# Reading a Binder Interface Step by Step: A Minibinder Against an HxlR-Family Regulator

The surface covered here is a strongly basic patch with nonpolar ground between its charges. Helices supply arginines, a lysine and several polar side chains, two strands add more arginine alongside nonpolar and aromatic residues, and a proline-containing loop forms one edge. It belongs to a DNA-binding transcriptional regulator of the HxlR family from Micromonosporaceae. The binder is a 92-residue helical minibinder.

Every structure and every outcome below was computed by a prediction model; none has been tested at the bench.

Target sequence: MTTTAPPPMPVPSPGELPGEFVYDAALPNCPARQLLDQIGTRWSNLMLIAMTDGPRRYTELLRFVPGASRKMVTQTLRMLERNGMVERTITPTVPVRVDYALTGLGRSLLPLVWAVKVWAESHMDTVASAREDYDARETPPVSELNRRG

Starting binder sequence: SDDDDLDEEELKLMIYNAQEELDDEVEDGDLELTEDAFKDLKKAARKYIKKSGGKNKKFIKFIYDNVKYNAKKVKGTLKDEMEDFAKEIKQQ

Here is the predicted structure of the unmutated complex.
Amino acid sequence: MTTTAPPPMPVPSPGELPGEFVYDAALPNCPARQLLDQIGTRWSNLMLIAMTDGPRRYTELLRFVPGASRKMVTQTLRMLERNGMVERTITPTVPVRVDYALTGLGRSLLPLVWAVKVWAESHMDTVASAREDYDARETPPVSELNRRG
Amino acid sequence: SDDDDLDEEELKLMIYNAQEELDDEVEDGDLELTEDAFKDLKKAARKYIKKSGGKNKKFIKFIYDNVKYNAKKVKGTLKDEMEDFAKEIKQQ
């Protein structure tokens, strides 16, 4: 740690906070980091969004994300269930129904997921322009290559 | 990799989901989508029976009952295929 510049606003060091159950996803072994890895995926977010207005059948969820494989959707829903975000109800009749719904915990996450979605949709033109500028620097013009070589 | 990495419980979930999809596609009457859903169900069911060693008789009967139900609602070659698969399941 250097002392040559004023420190930013104080931030607690890892392990500085009291209590036996202090979680800090910046620490490599924290379970909260594993949770962030699992719920930070496109498929997790889209499944949660799909259940915003109430329970959904498996087939409705599958149709909500065309292009996702059946394996991917099933595995994502199982992961969300394992983390307490989603409830699964199987009605083993003939024909069968498989229903998924957000738990209270899953619903508490929804506003954050929606905020990220809206942010991405609202700023896509800016992001696209930045991508174009970056890509132009990574593929130099032929005239520049000839000047150097 | 392929579906060989799935444990028994994940295969059961895939079967439940495939059966719901099959039921919907049979109801909608789209032959191509119905054939695709049935192919996926057969694949998952065969893997489950192999991995479980055929031990969960109640669940295997549940698969059989759903296939027979859908076979009554379809016609032609697809009906024959569903009846054949139901026989395959019953025999283990």

On the target, the helical part of the site includes Tyr58, Thr59, Arg63, Arg70, Lys71, Thr74, Gln75 and Arg78. The strands contribute Arg88, Ile90, Arg97, Val98 and Tyr100, and the loop runs from Pro92 to Val96. The binder's first helix lies across most of this surface, with many acidic residues facing the basic ones. Its third helix reaches the loop through Phe62, Asn66 and Tyr69.

Each step below altered one or two binder residues in the parent sequence, meaning the best design so far.

## Step 1: D28K

After D28K, the binder was predicted to show a clear gain in affinity over the parent sequence, and the change was carried forward. Residue 28 lies on the binder's first helix, at the margin of the interface. Asp28 had made only slight contact with the target's Arg63. Lys28 sat near the same arginine, placing two positive charges close together, and the binder's Asp24 lost its hydrogen bond to target Thr59. Neither shift accounts for a gain, so the contacts leave this result unexplained.

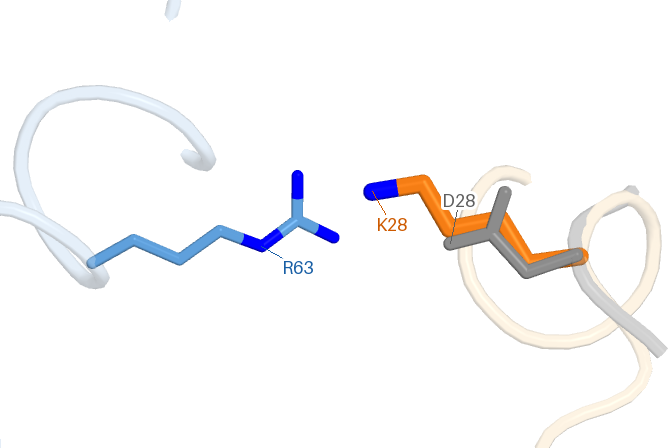
D28K on the binder near target Arg63, with the old side chain in gray, the new one in orange and the target residue in blue. These views use one predicted model apiece and draw its polar contacts as dashes; some don't hold up in repeat predictions, and the text doesn't count them.

## Step 2: N17L

A change was made to the binder's first helix: N17L. The predicted outcome for binding was a steep decline, and the parent sequence stayed as it was. Asn17 had rested against target Tyr58 and hydrogen-bonded to target Thr74. Leu17 could not be placed reliably in the model, so its own contacts cannot be read. A likely factor is that leucine's side chain cannot form hydrogen bonds, leaving Thr74 without its partner.

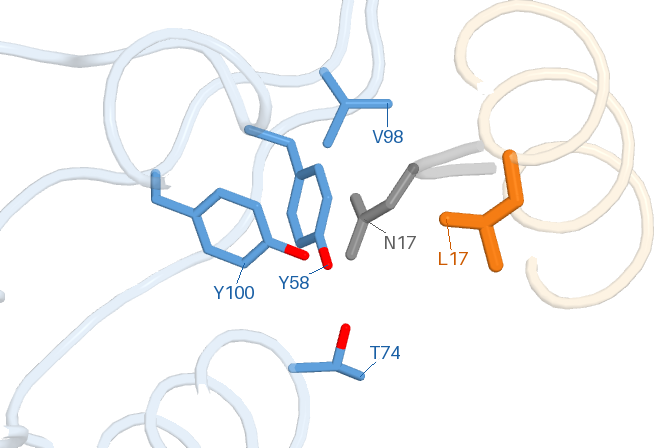
N17L on the binder, shown with target residues Tyr58, Thr74, Val98 and Tyr100.

## Step 3: E10D + L13E

The E10D + L13E variant was built from the parent sequence. Toward the target, it was predicted to be the weaker binder by a clear margin, and it was set aside. Both positions are on the first helix. Asp10 kept the salt bridge to target Arg78 but lost Glu10's hydrogen bond to target Gln75. Leu13 had made nonpolar contact with target Arg78 and Arg88. Glu13 gained a salt bridge to Arg88 and a hydrogen bond to target Tyr100, but also approached the target's Glu81. Repulsion between those two acids may have contributed, though the pair cannot be separated.

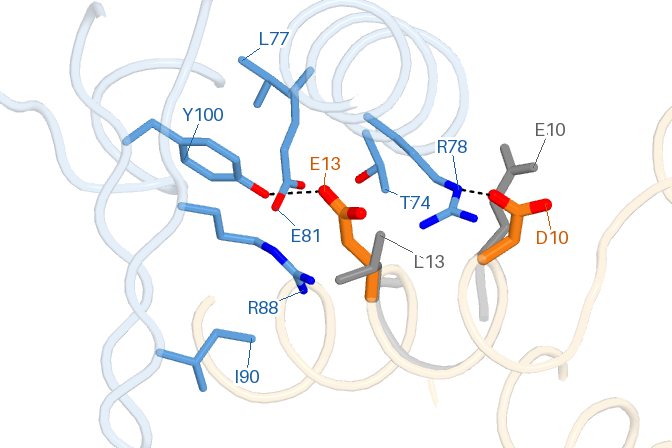
E10D and L13E on the binder, shown with target residues including Arg78, Glu81, Arg88 and Tyr100.

## Step 4: E20D + F62L

E20D + F62L appeared strongly beneficial to binding in the predictions, and both changes entered the parent sequence. On the first helix, Glu20 had formed a salt bridge with target Arg57, and its side chain had hydrogen-bonded to the backbone of target Tyr58, Thr59 and Val98. Asp20 kept the salt bridge and the backbone contacts at Thr59 and Val98, and added contact with target Arg97. On the third helix, Leu62 still touched target Pro92 and Val96, as Phe62 had. Elsewhere, the binder's Asn17 gained a hydrogen bond to target Tyr100, while Asp40 lost its salt bridge to Arg70. The contacts don't show which change mattered more.

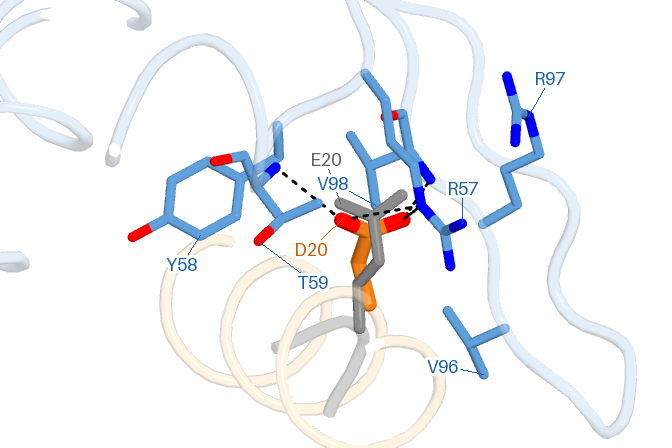
E20D on the binder, shown with target residues Arg57, Tyr58, Thr59, Val96, Arg97 and Val98.

## Step 5: L62N

After L62N, the binder was predicted to show parity in affinity with the parent sequence, so the leucine was kept. Leu62, on the third helix, had made nonpolar contact with target Pro92, Thr93 and Val96. Asn62 instead hydrogen-bonded to the backbone of Pro92 and Thr93. The new polar contacts may have offset the lost nonpolar ones. Nearby, the binder's Asp23 exchanged a hydrogen bond at the Val96 backbone for a salt bridge with target Arg57.

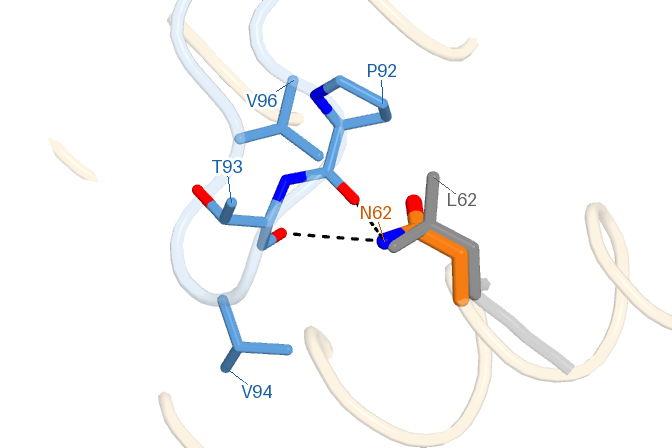
L62N on the binder, shown with target residues Pro92, Thr93, Val94 and Val96.

## Step 6: E21N + D23S

A double change was made to the first helix: E21N + D23S. The predicted outcome for binding was a clear improvement, and both changes were carried forward. Glu21 had paired with target Arg70 and touched the target's Leu62. Asn21 gave up the salt bridge but hydrogen-bonded to both Arg70 and Thr59 and rested against target Tyr58. Ser23 kept Asp23's contact with target Pro95 but lost the hydrogen bond to the Val96 backbone, a contact now made by the binder's Asn66. The wider hydrogen bonding of Asn21 may have helped, but the two changes were never tried apart.

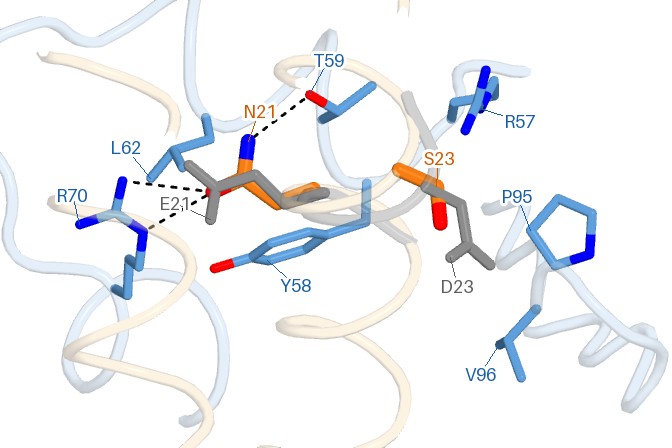
E21N and D23S on the binder, shown with target residues including Tyr58, Thr59, Arg70, Pro95 and Val96.

## Step 7: L13T + N17S

The L13T + N17S variant was built from the parent sequence. Toward the target, it was predicted to be much the weaker binder, and it was not kept. Leu13 had made nonpolar contact with target Thr74, Arg78 and Arg88; Thr13 retained only a hydrogen bond to Arg88. Ser17 still touched target Tyr58 but lost Asn17's hydrogen bonds to Thr74 and Tyr100. The binder's Met14 also lost its contacts with Lys71 and Thr74. Both new side chains are smaller, which may explain the thinner contact, but the loss cannot be divided between them.

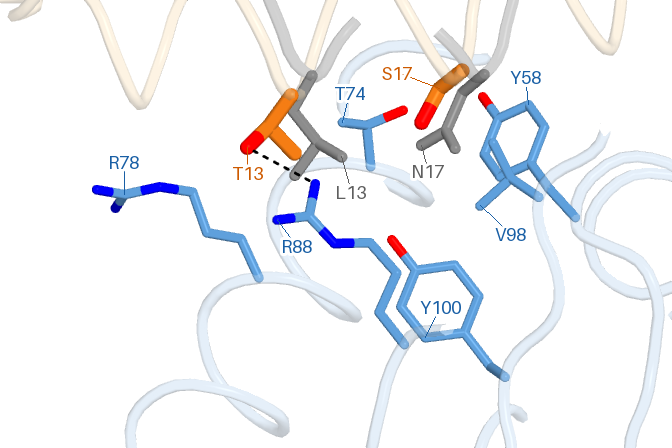
L13T and N17S on the binder, shown with target residues including Tyr58, Thr74, Arg88 and Tyr100.

## Step 8: L13Q

L13Q appeared inconsequential for binding in the predictions, and the parent sequence was unchanged. Gln13 touched the same three target residues as Leu13, namely Thr74, Arg78 and Arg88, and added hydrogen bonds to Arg78 and Tyr100. Glutamine is polar but uncharged and similar in size to leucine, which may be why the swap was tolerated. The extra hydrogen bonds brought no predicted benefit.

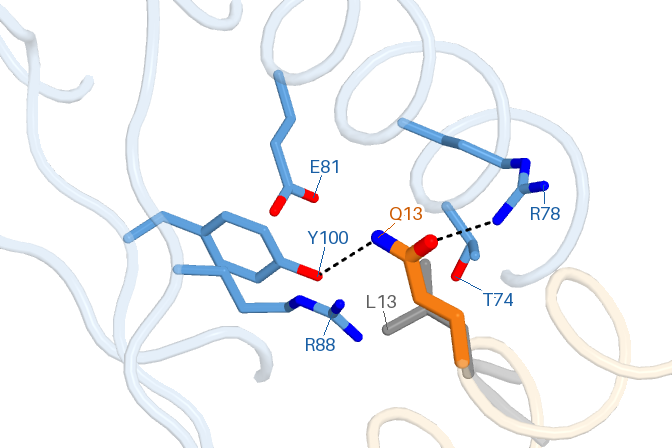
L13Q on the binder, shown with target residues Thr74, Arg78, Glu81, Arg88 and Tyr100.

## Step 9: M14L + N17L

After M14L + N17L, the binder was predicted to show a large loss in affinity relative to the parent sequence, which therefore stood. Met14 had touched target Lys71 and Thr74, while Asn17 had contacted Tyr58 and hydrogen-bonded to Thr74 and Tyr100. Neither leucine could be placed with confidence. N17L alone had already been predicted to do great harm in an earlier parent, so the loss of asparagine probably matters here too. What M14L added is unknown.

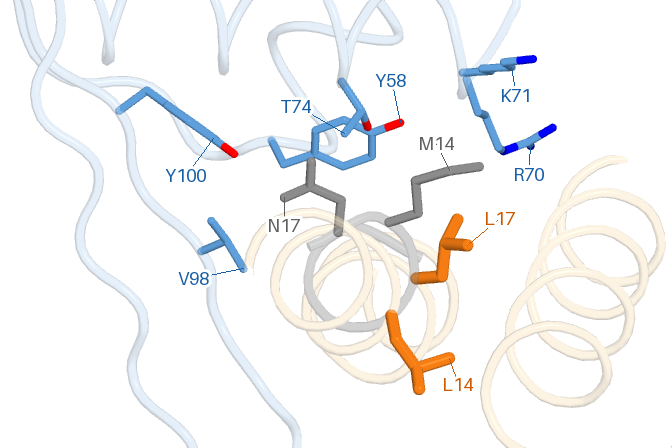
M14L and N17L laid onto the earlier design's pose, with target residues including Tyr58, Lys71, Thr74 and Tyr100.

## Step 10: Y16E + Y69F

A double change was made to the binder: Y16E + Y69F. The predicted outcome for binding was essentially no change, and the parent sequence was retained. On the first helix, Tyr16 had rested against target Ile90; Glu16 kept that contact and added a salt bridge with target Arg88. On the third helix, Phe69 touched target Val94 and Pro95 just as Tyr69 had. Because phenylalanine keeps the aromatic ring and loses only the hydroxyl, similar contacts are unsurprising.

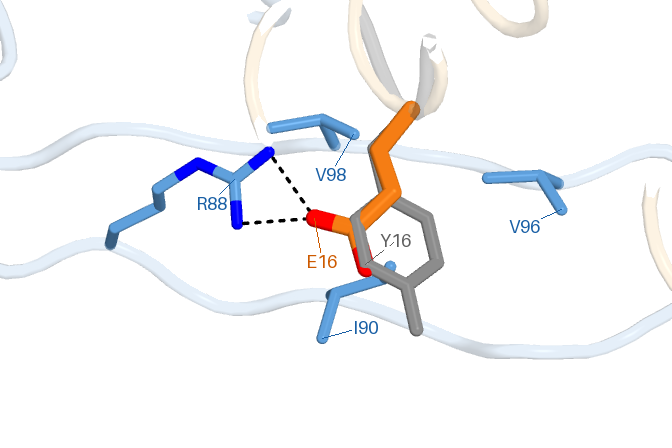
Y16E on the binder, shown with target residues Arg88, Ile90, Val96 and Val98.

## Step 11: M14V + N17V

The M14V + N17V variant was built from the parent sequence. Toward the target, it was predicted to be far the weaker binder, and it was dropped. Val14 held no lasting contact with the target, whereas Met14 had reached Lys71 and Thr74. Val17 still touched Tyr58 and added Val98, but the hydrogen bonds to Thr74 and Tyr100 were gone. Valine's nonpolar side chain cannot replace them, a plausible part of the loss. The binder's Asp7 also lost its salt bridge to target Arg78.

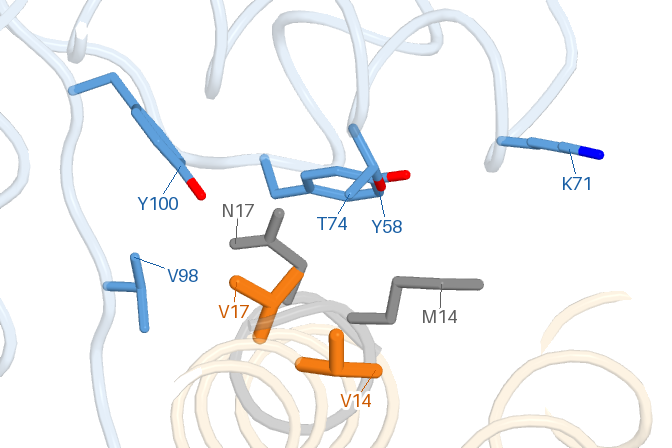
M14V and N17V on the binder, shown with target residues Tyr58, Lys71, Thr74, Val98 and Tyr100.

## Step 12: L62F

L62F appeared inconsequential for binding in the predictions, so leucine stayed in the parent sequence. Phe62 touched target Pro92 and Val96, exactly the residues Leu62 had touched. Both side chains are nonpolar, which fits the similar result. The binder's Asp36 and Asp40 each gained a salt bridge to target Arg70, without a predicted gain overall.

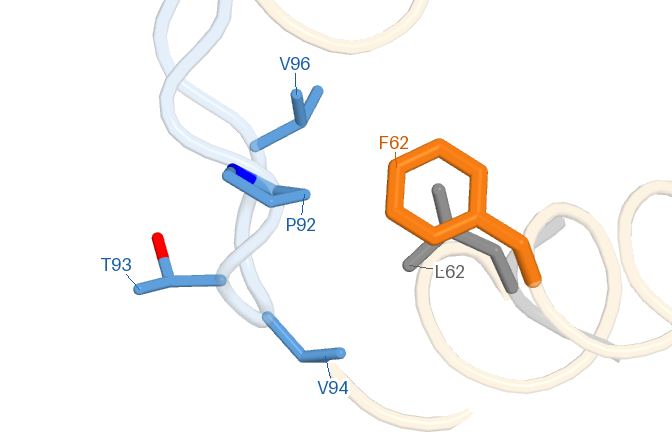
L62F on the binder, shown with target residues Pro92, Thr93, Val94 and Val96.

## Step 13: M14Q + N21D

After M14Q + N21D, the binder was predicted to show parity in affinity with the parent sequence, which was left alone. Gln14 kept Met14's contacts with target Lys71 and Thr74. Asp21 held on to Tyr58 and the hydrogen bond to Thr59, and formed salt bridges with target Arg63 and Arg70. The binder's Glu10, however, lost its hydrogen bond to Gln75. Preserved contacts at both positions may explain the level result.

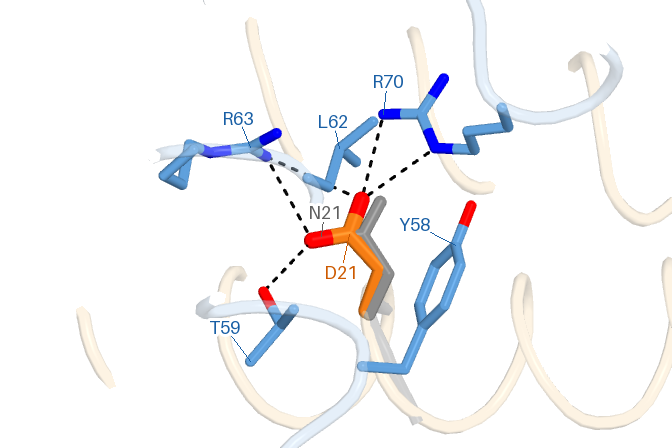
N21D on the binder, shown with target residues Tyr58, Thr59, Leu62, Arg63 and Arg70.

## Step 14: Q19L

A change was made to the first helix: Q19L. The predicted outcome for binding was no meaningful change, and glutamine was kept. Gln19 and Leu19 both rested against target Val96, the only target residue either one touched. With so small a contact, polarity may matter little here.

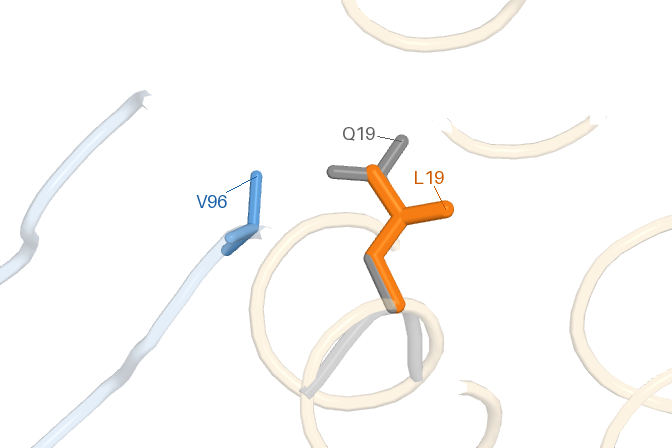
Q19L on the binder, shown with target Val96.

## Step 15: S1Q + Q19M

The S1Q + Q19M variant was built from the parent sequence. Toward the target, it was predicted to be neither stronger nor weaker, and it was not adopted. Residue 1, in the loop at the start of the chain, had no lasting target contact as serine or as glutamine. Met19 touched Val96, as Gln19 had. The unchanged local contacts are consistent with the result.

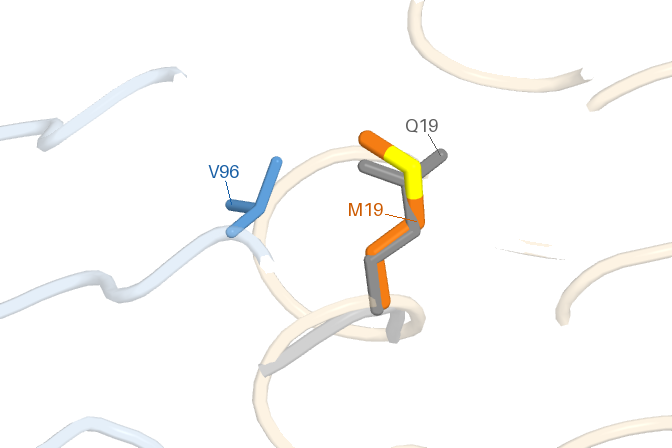
Q19M on the binder, shown with target Val96.

## Step 16: D20V

D20V appeared severely detrimental to binding in the predictions, and the parent sequence was kept. Asp20 had formed a salt bridge with target Arg57, and its side chain had hydrogen-bonded to the backbone of Thr59 and Val98. Val20 retained only nonpolar contact, with Val96, Arg97 and Val98. An uncharged, nonpolar side chain cannot answer Arg57, the likeliest reason for the loss. The binder's Asp24 also lost its salt bridge to target Arg63.

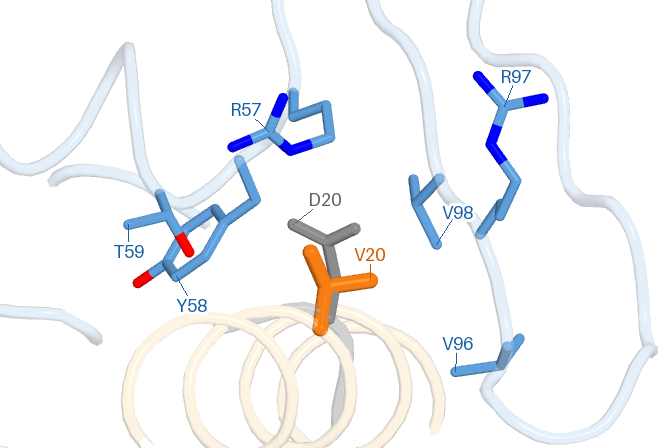
D20V on the binder, shown with target residues Arg57, Tyr58, Thr59, Val96, Arg97 and Val98.

## The best design

The best design was the parent sequence established at Step 6, carrying D28K, E20D, F62L, E21N and D23S. It was predicted to bind far more strongly than the starting sequence.

Final binder sequence: SDDDDLDEEELKLMIYNAQDNLSDEVEKGDLELTEDAFKDLKKAARKYIKKSGGKNKKFIKLIYDNVKYNAKKVKGTLKDEMEDFAKEIKQQ

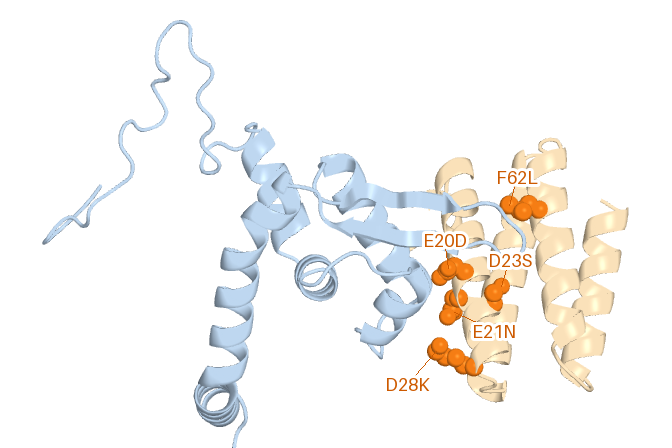
The whole final complex, with the target in pale blue, the binder in pale orange and the side chains that differ from the start as orange spheres.

## What this target wants from a binder

The predictions favor a first helix that offers acidic and hydrogen-bonding side chains to the target's basic surface, with nonpolar contacts between them.

Position 20 needs an acid facing Arg57. Aspartate served well and valine alone was severely harmful; glutamate made similar contacts, but its exchange for aspartate was tested only alongside F62L. Position 17 favors asparagine, which reaches Tyr58, Thr74 and Tyr100. Leucine alone was very harmful, and serine and valine appeared only in harmful pairs.

Position 21 suits a side chain that can engage Thr59 and Arg70: asparagine arrived in a favorable pair, and aspartate was tolerated in another. Position 13 accepts leucine or glutamine, while glutamate and threonine appeared only in weaker pairs. At position 14, methionine is a sound default, and glutamine was tolerated in a pair.

Other positions are more forgiving. Position 62 accepted leucine, phenylalanine or asparagine against the loop, and position 19 needs only light contact with Val96. Lysine at position 28 was favored over aspartate, for reasons the contacts do not reveal.

Above all, the predictions advise against replacing the polar side chains at positions 17 and 20 with nonpolar ones. They also caution against counting contacts: several changes gained salt bridges or hydrogen bonds with no predicted improvement.